Scientist: The target is a MarR family protein from Leptospira: MKPEYVIHLLSRTRDRIQKHLSEEFLKQGIQDLVPAHGGVLFVLGKEGPLTMSELAKLLDRTNSTVTALLDKMEDYDYIKRSKPYEDERVTSAELTEKGKQTLEKVQRASKATLTKLSQNLEPGEKEEFMRILSKIHSSFDP

The starting design is an 89-residue minibinder: SMLSNSELKEEATELMEEAMEGDAEEKEEALEVGEDAFFMALYGLGGDPADYDPDSSPEERGARTLSNLLILLLYVVFAPAVADEEAAQ

Folding the sequences together gives this model.
Amino acid sequence: MKPEYVIHLLSRTRDRIQKHLSEEFLKQGIQDLVPAHGGVLFVLGKEGPLTMSELAKLLDRTNSTVTALLDKMEDYDYIKRSKPYEDERVTSAELTEKGKQTLEKVQRASKATLTKLSQNLEPGEKEEFMRILSKIHSSFDP
Amino acid sequence: SMLSNSELKEEATELMEEAMEGDAEEKEEALEVGEDAFFMALYGLGGDPADYDPDSSPEERGARTLSNLLILLLYVVFAPAVADEEAAQ
């Protein structure tokens, strides 16, 4: 099997997973967000409120990417921004009630996507993968 | 506090090694950390217009996609019980 075939398969697989997650969003009634916004919802749901810098760090994204994500989410009332201290130049983001409810829907869509990812894998195939990985790992035993 | 996406990937890799060698408690812990890593990898796959970063290179975007796909694959292999839990609901 040629290496470029594997790279193409990976790319097509990414696209199909992304499309499926977007379809699951629509099934949940989420029409104005894409999967990338799920990361913002997830992080704010666990740790919010957070500053822009804290969000960028947790998402492993640039500040410009986080700003673009938050702008849309604020426009649709999933998040709100505030300055928690009057004398600070720093703004924080946190989930609105709509954002919290939407996070639950996003998590259901994510679990449905996990089911889709795994549905054709047989238990023996999962075990064989782990056995091969263990053999590789054990090659480095002292 | 919550680990960053890059820290989740590192921690999931370390916990996966523990899960291969560990007892049931260590495997359960690895699955909990792995679930967070799975969600973050799923949301960060890329290819969305909203996720485009004009400051990133094609190489950086490709590396992010590959690392996220690897995390998804590893979680699918580790998490046979996730489907069982959903069926029990």

How does it sit?

Colleague: Every structure and outcome here is a computed prediction, unverified by measurement. On binder helix 2, F38, F39, L42 and Y43 meet a largely hydrophobic target surface that includes L21, F42, S110 and L114. The following loop reaches target R14, Q18 and R61, while helix 3 runs past target L10, L117 and F129. The binder's N-terminus lies by target E47 and L58.

Scientist: Is L45Y likely to hurt the interaction?

Colleague: Yes, it is predicted to hurt. In the binder's loop, leucine rests against target R14 and I17. Tyrosine instead touches target D60 and hydrogen-bonds to the L59 backbone, suggesting that the ring fits poorly in leucine's place. The start remains the working design.

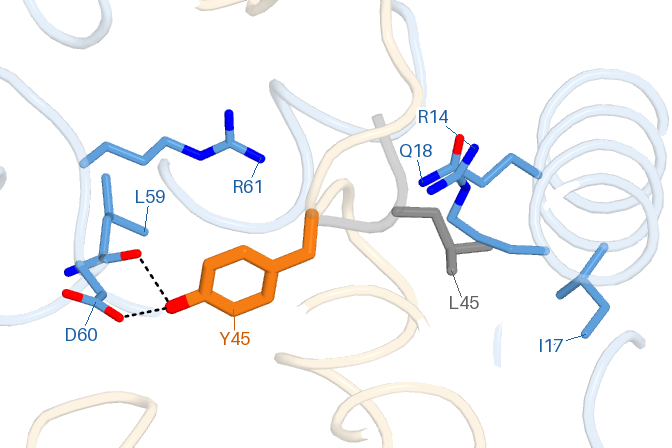
L45Y, with the old side chain gray, the new one orange, and target residues including R14, I17, L59 and D60 blue. Throughout, dashed lines are the polar contacts of just the one model drawn; the text counts only contacts that most of the models share.

Scientist: How does P80S bind compared with the working design?

Colleague: More tightly, in the prediction. Proline in helix 3 only grazes target K126, whereas serine hydrogen-bonds to it. That bond may explain the gain, and removing proline may also ease the helix. P80S joins the working design.

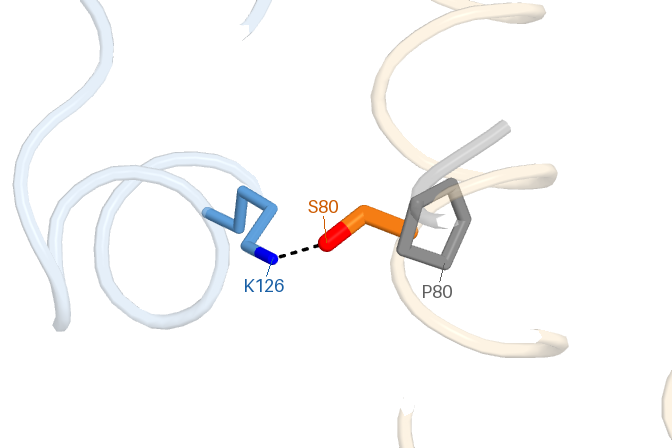
P80S beside target K126.

Scientist: Does S1E bind more tightly or more loosely?

Colleague: Neither; predicted binding is about the same. Both serine and glutamate at the binder's tip only brush target E47, which may be why the charge matters little. S1 stays.

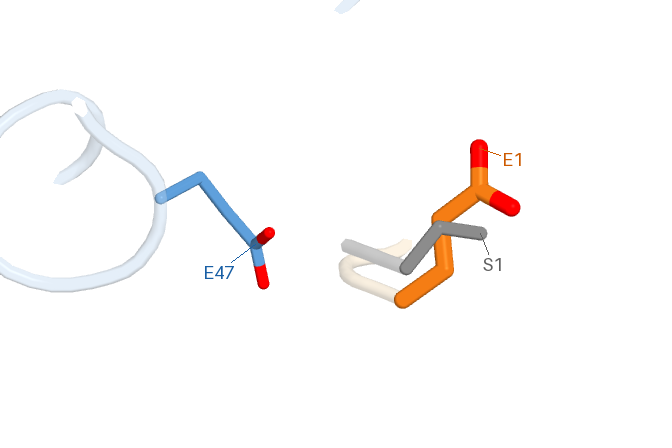
S1E beside target E47.

Scientist: Any binding penalty from S4L?

Colleague: None predicted, and no bonus either. Either residue in this N-terminal loop leans on target L58, so extra hydrophobic bulk seems to add little. The mutation is not kept.

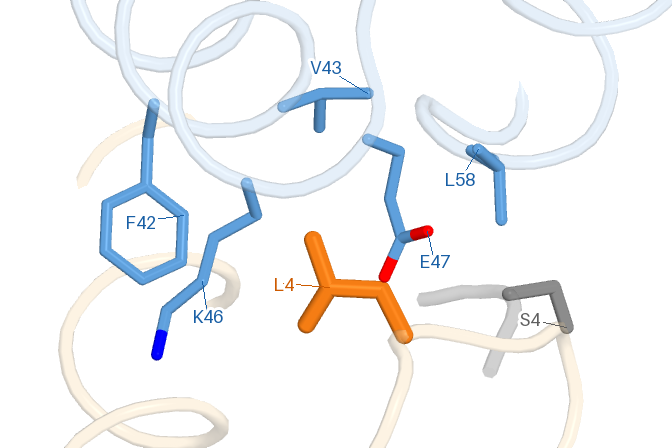
S4L near target L58, with the old binder laid onto the new pose.

Scientist: Could F38W, F39V and G46N together give a tighter hold?

Colleague: No, a far looser hold is predicted. On helix 2, W38 keeps target L114 but exchanges L117 for S110 and K111, which the smaller V39 gives up while keeping target F42. N46 in the loop makes only glancing contacts. Binder Y43 also shifts off target F42 and S110. The aromatic cluster seems disturbed, though no single mutation can be blamed. None is kept.

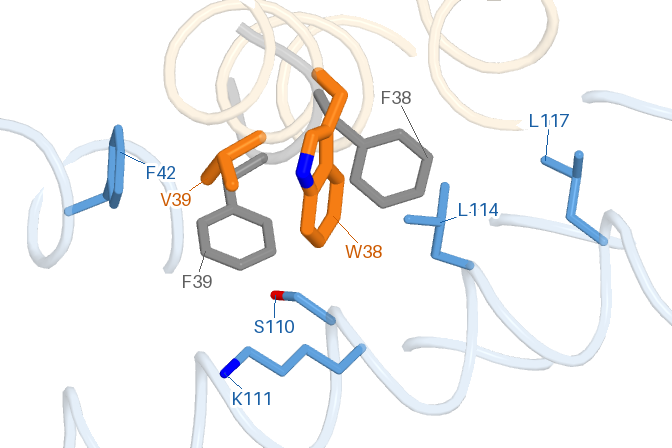
F38W and F39V with target F42, S110, K111, L114 and L117.

Scientist: Are L69A, L73D and S80A likely to hurt?

Colleague: Yes, predicted binding suffers greatly. Along helix 3, A69 loses leucine's contact with target L10, D73 puts a charge against hydrophobic target F129 and L133, and A80 loses the hydrogen bond to target K126. Each is a plausible cost, and all are dropped.

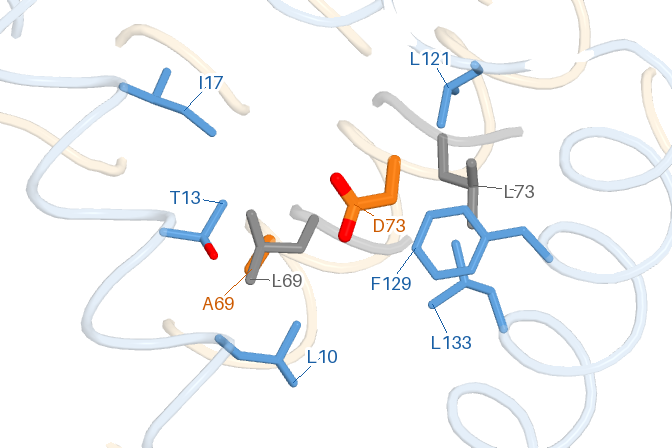
L73D and L69A with target residues including L10, F129 and L133.

Scientist: How does the variant with G47L, V77E and D84E compare?

Colleague: It is expected to bind much more weakly. L47 in the loop reaches target A36, R61 and L69, while binder D51 loses target A36 and its salt bridge to R61. On helix 3, E77 gains a salt bridge to target K126, but E84 loses the one aspartate makes. Loop crowding may be the cost, with the K126 bridge merely relocated. The working design stands.

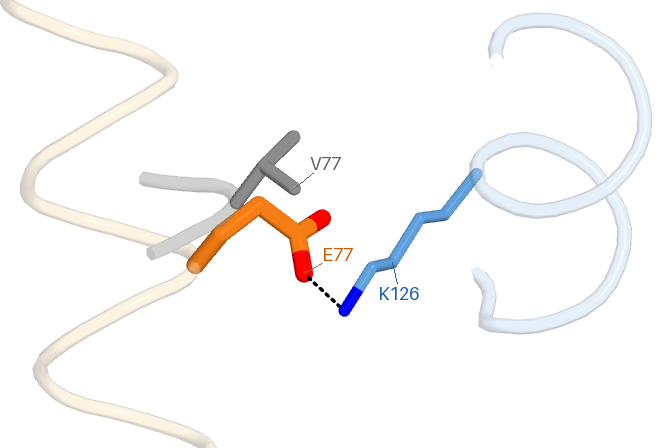
V77E beside target K126.

Scientist: Is binding tighter or looser with S4P, G44N and L72I?

Colleague: About equal, as modelled. P4 adds contact with target K57, N44 at the end of helix 2 hydrogen-bonds to target R61, and I72 on helix 3, like leucine, only skims target L117. Meanwhile binder Y43 and D53 lose packing against target S110 and T62, respectively. Gains and losses may cancel, and nothing carries forward.

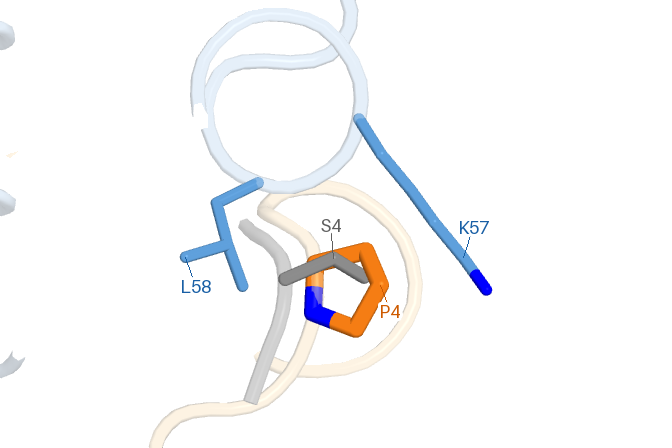
S4P with target K57 and L58.

Scientist: Any penalty from S4M, L45Y and Y75F?

Colleague: Yes, a large predicted penalty. M4 scarcely reaches target L58, and binder N5 loses its backbone hydrogen bond to that residue. Y45 engages target R14 but gives up I17, while F75 on helix 3 keeps target L114. Since L45Y hurts alone, it probably contributes here. All are set aside.

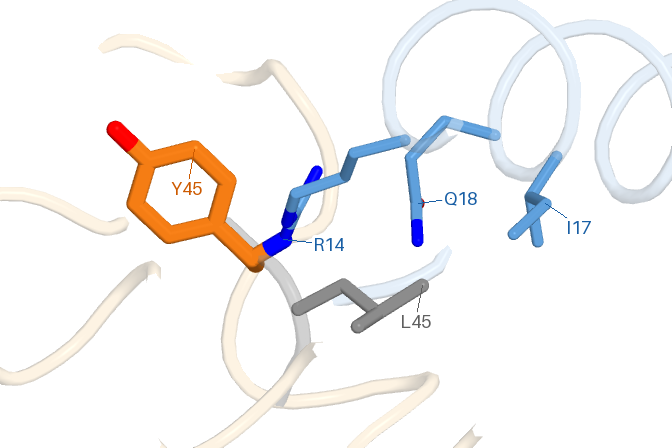
L45Y with target R14, I17 and Q18.

Scientist: Could L45H, G46S and L66M tighten the hold?

Colleague: No, the computed hold is far looser. H45 leaves target I17 and only grazes R61, S46 brushes target Q18, and M66 on helix 3 keeps leucine's contact with target L10. Losing the aliphatic contact at binder position 45 is again a suspect, although this trial does not isolate it. None is kept.

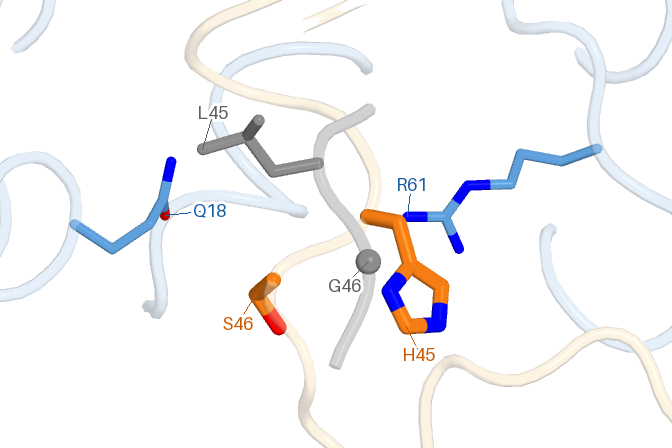
L45H and G46S with target Q18 and R61, the old binder laid onto the new pose.

Scientist: Is S4K likely to hurt the interaction?

Colleague: No, it is predicted to stay much the same. Lysine lies against target L58 as serine and leucine do, which suggests a tolerant position. The working design is unchanged.

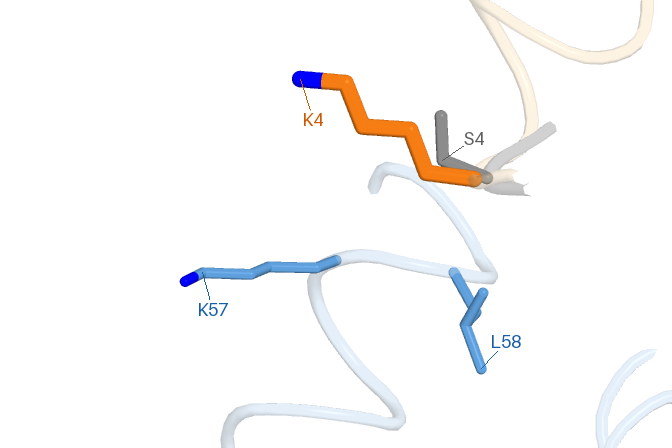
S4K with target K57 and L58.

Scientist: How do S4P, E17F and V76A compare with the working design?

Colleague: That variant is predicted to bind more tightly. On helix 1, glutamate 17 has no lasting target contact, whereas phenylalanine settles against target L133, S134 and H137. P4 adds target K57, and A76 on helix 3 touches target L117 instead of S118. The new aromatic patch is a plausible cause, but the credit belongs to the set. All three join the working design.

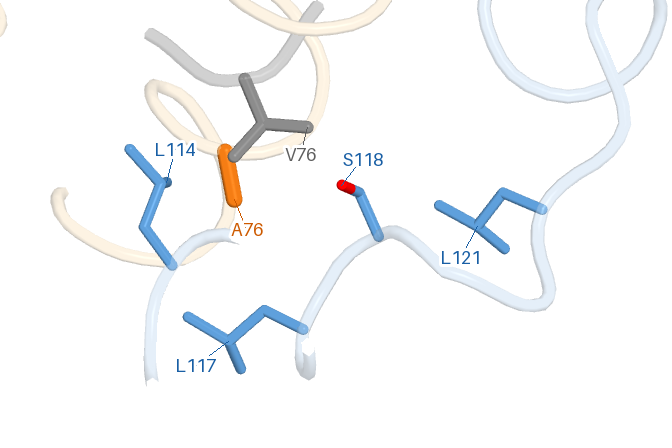
V76A with target L114, L117, S118 and L121.

Scientist: Tighter or looser with F17L, Y43F and A87D?

Colleague: Neither, by the prediction. L17 covers the same target patch as phenylalanine. F43 loses the hydrogen bond to target S110 but stays against L21, G38, G39 and V106 and adds P35, so the ring may matter more than the hydroxyl. Position 87 on helix 3 makes no steady contact either way. These are not adopted.

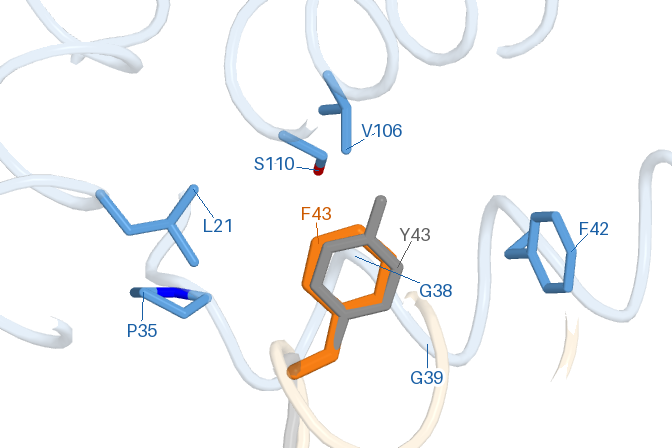
Y43F with target residues including L21, P35, V106 and S110.

Scientist: Any penalty from D48W?

Colleague: None is expected, nor a bonus. In the loop, tryptophan keeps target V34 and adds Q18, P35 and A36. However, binder Y43, Y52 and D53 each give up a contact, which may offset the added surface. D48 stays.

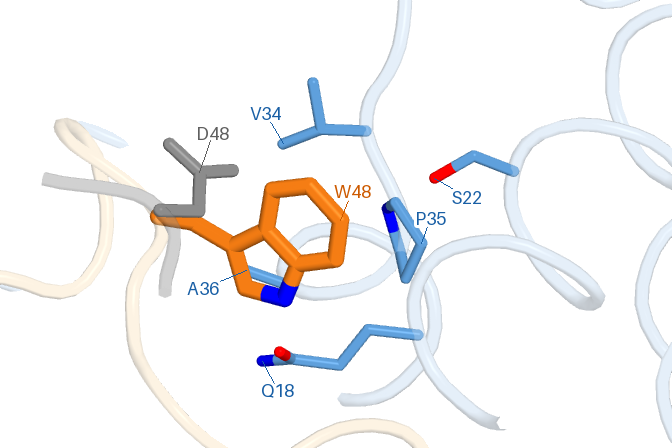
D48W with target Q18, S22, V34, P35 and A36.

Scientist: Could Y43F, L72I and V77I give a tighter hold?

Colleague: No, the modelled hold stays similar. F43 again trades target S110 for P35. I72 keeps target L117 but loses I17, and I77 meets target K126, F129 and M130 as valine does. These conservative mutations seem to preserve enough hydrophobic contact, but none is carried forward.

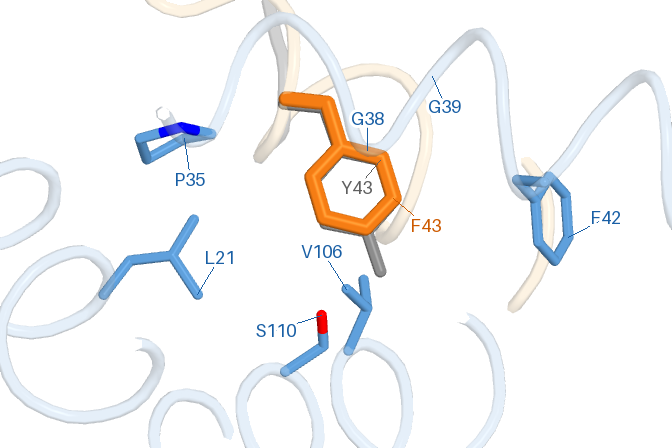
Y43F with target residues including P35, G38, G39 and S110.

Scientist: Would F17T, D53Y and R64E hurt the interaction?

Colleague: Yes, they are predicted to weaken it. The smaller T17 keeps only target S134. In the loop, Y53 hydrogen-bonds to target R61 but loses aspartate's hydrogen bonds to target T62 and T65. E64 on helix 3 replaces a like-charge pairing with a salt bridge to target R61, yet forfeits arginine's bonds to target D60. The losses apparently outweigh the gains, so the working design stands.

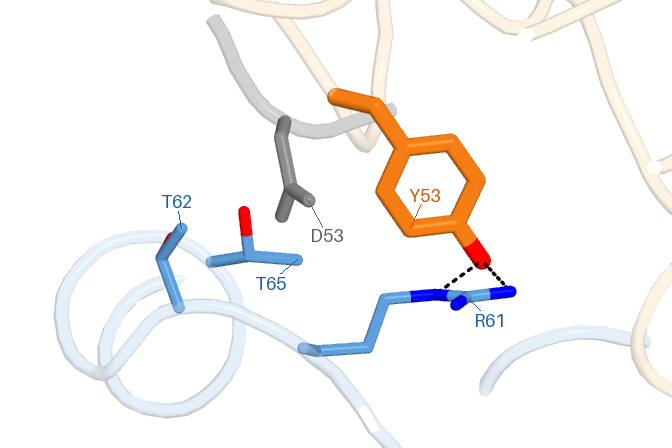
D53Y with target R61, T62 and T65.

Scientist: Which design is best overall?

Colleague: The one carrying S4P, E17F, V76A and P80S, predicted to bind far better than the start, with a confidently modelled interface: SMLPNSELKEEATELMFEAMEGDAEEKEEALEVGEDAFFMALYGLGGDPADYDPDSSPEERGARTLSNLLILLLYAVFASAVADEEAAQ

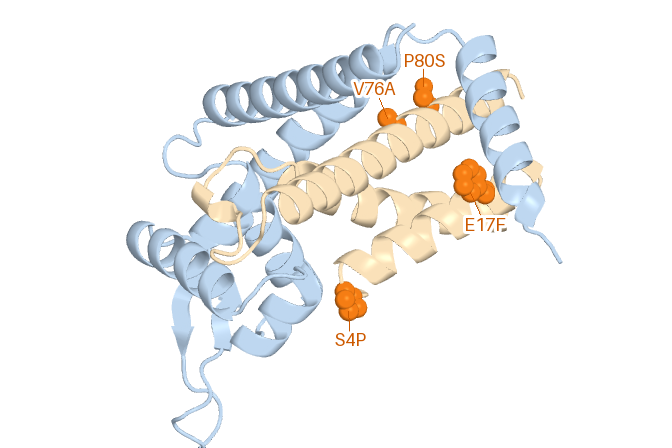
The final complex, with the target pale blue, the binder pale orange and side chains that differ from the start as orange spheres.

Scientist: What does this target want from a binder?

Colleague: The predictions favor a hydrophobic core of binder F38, F39, L42 and an aromatic ring at 43, with leucine at 45 against target I17. They favor nonpolar residues at binder 69, 73 and 77, and phenylalanine or leucine at 17, though that evidence comes from combined mutations.

Around the core, they favor polar partners: binder S80 and D84 for target K126, binder D51 for target R61, and binder D53 for target T62 and T65. Of these, only S80 is tested alone. Binder positions 1, 4 and 48 tolerate the mutations tried.

They disfavor tyrosine at binder 45 and, less certainly, histidine there, larger residues replacing the glycines at 46 and 47, smaller ones at 39 or 69, and a charge facing target F129 and L133.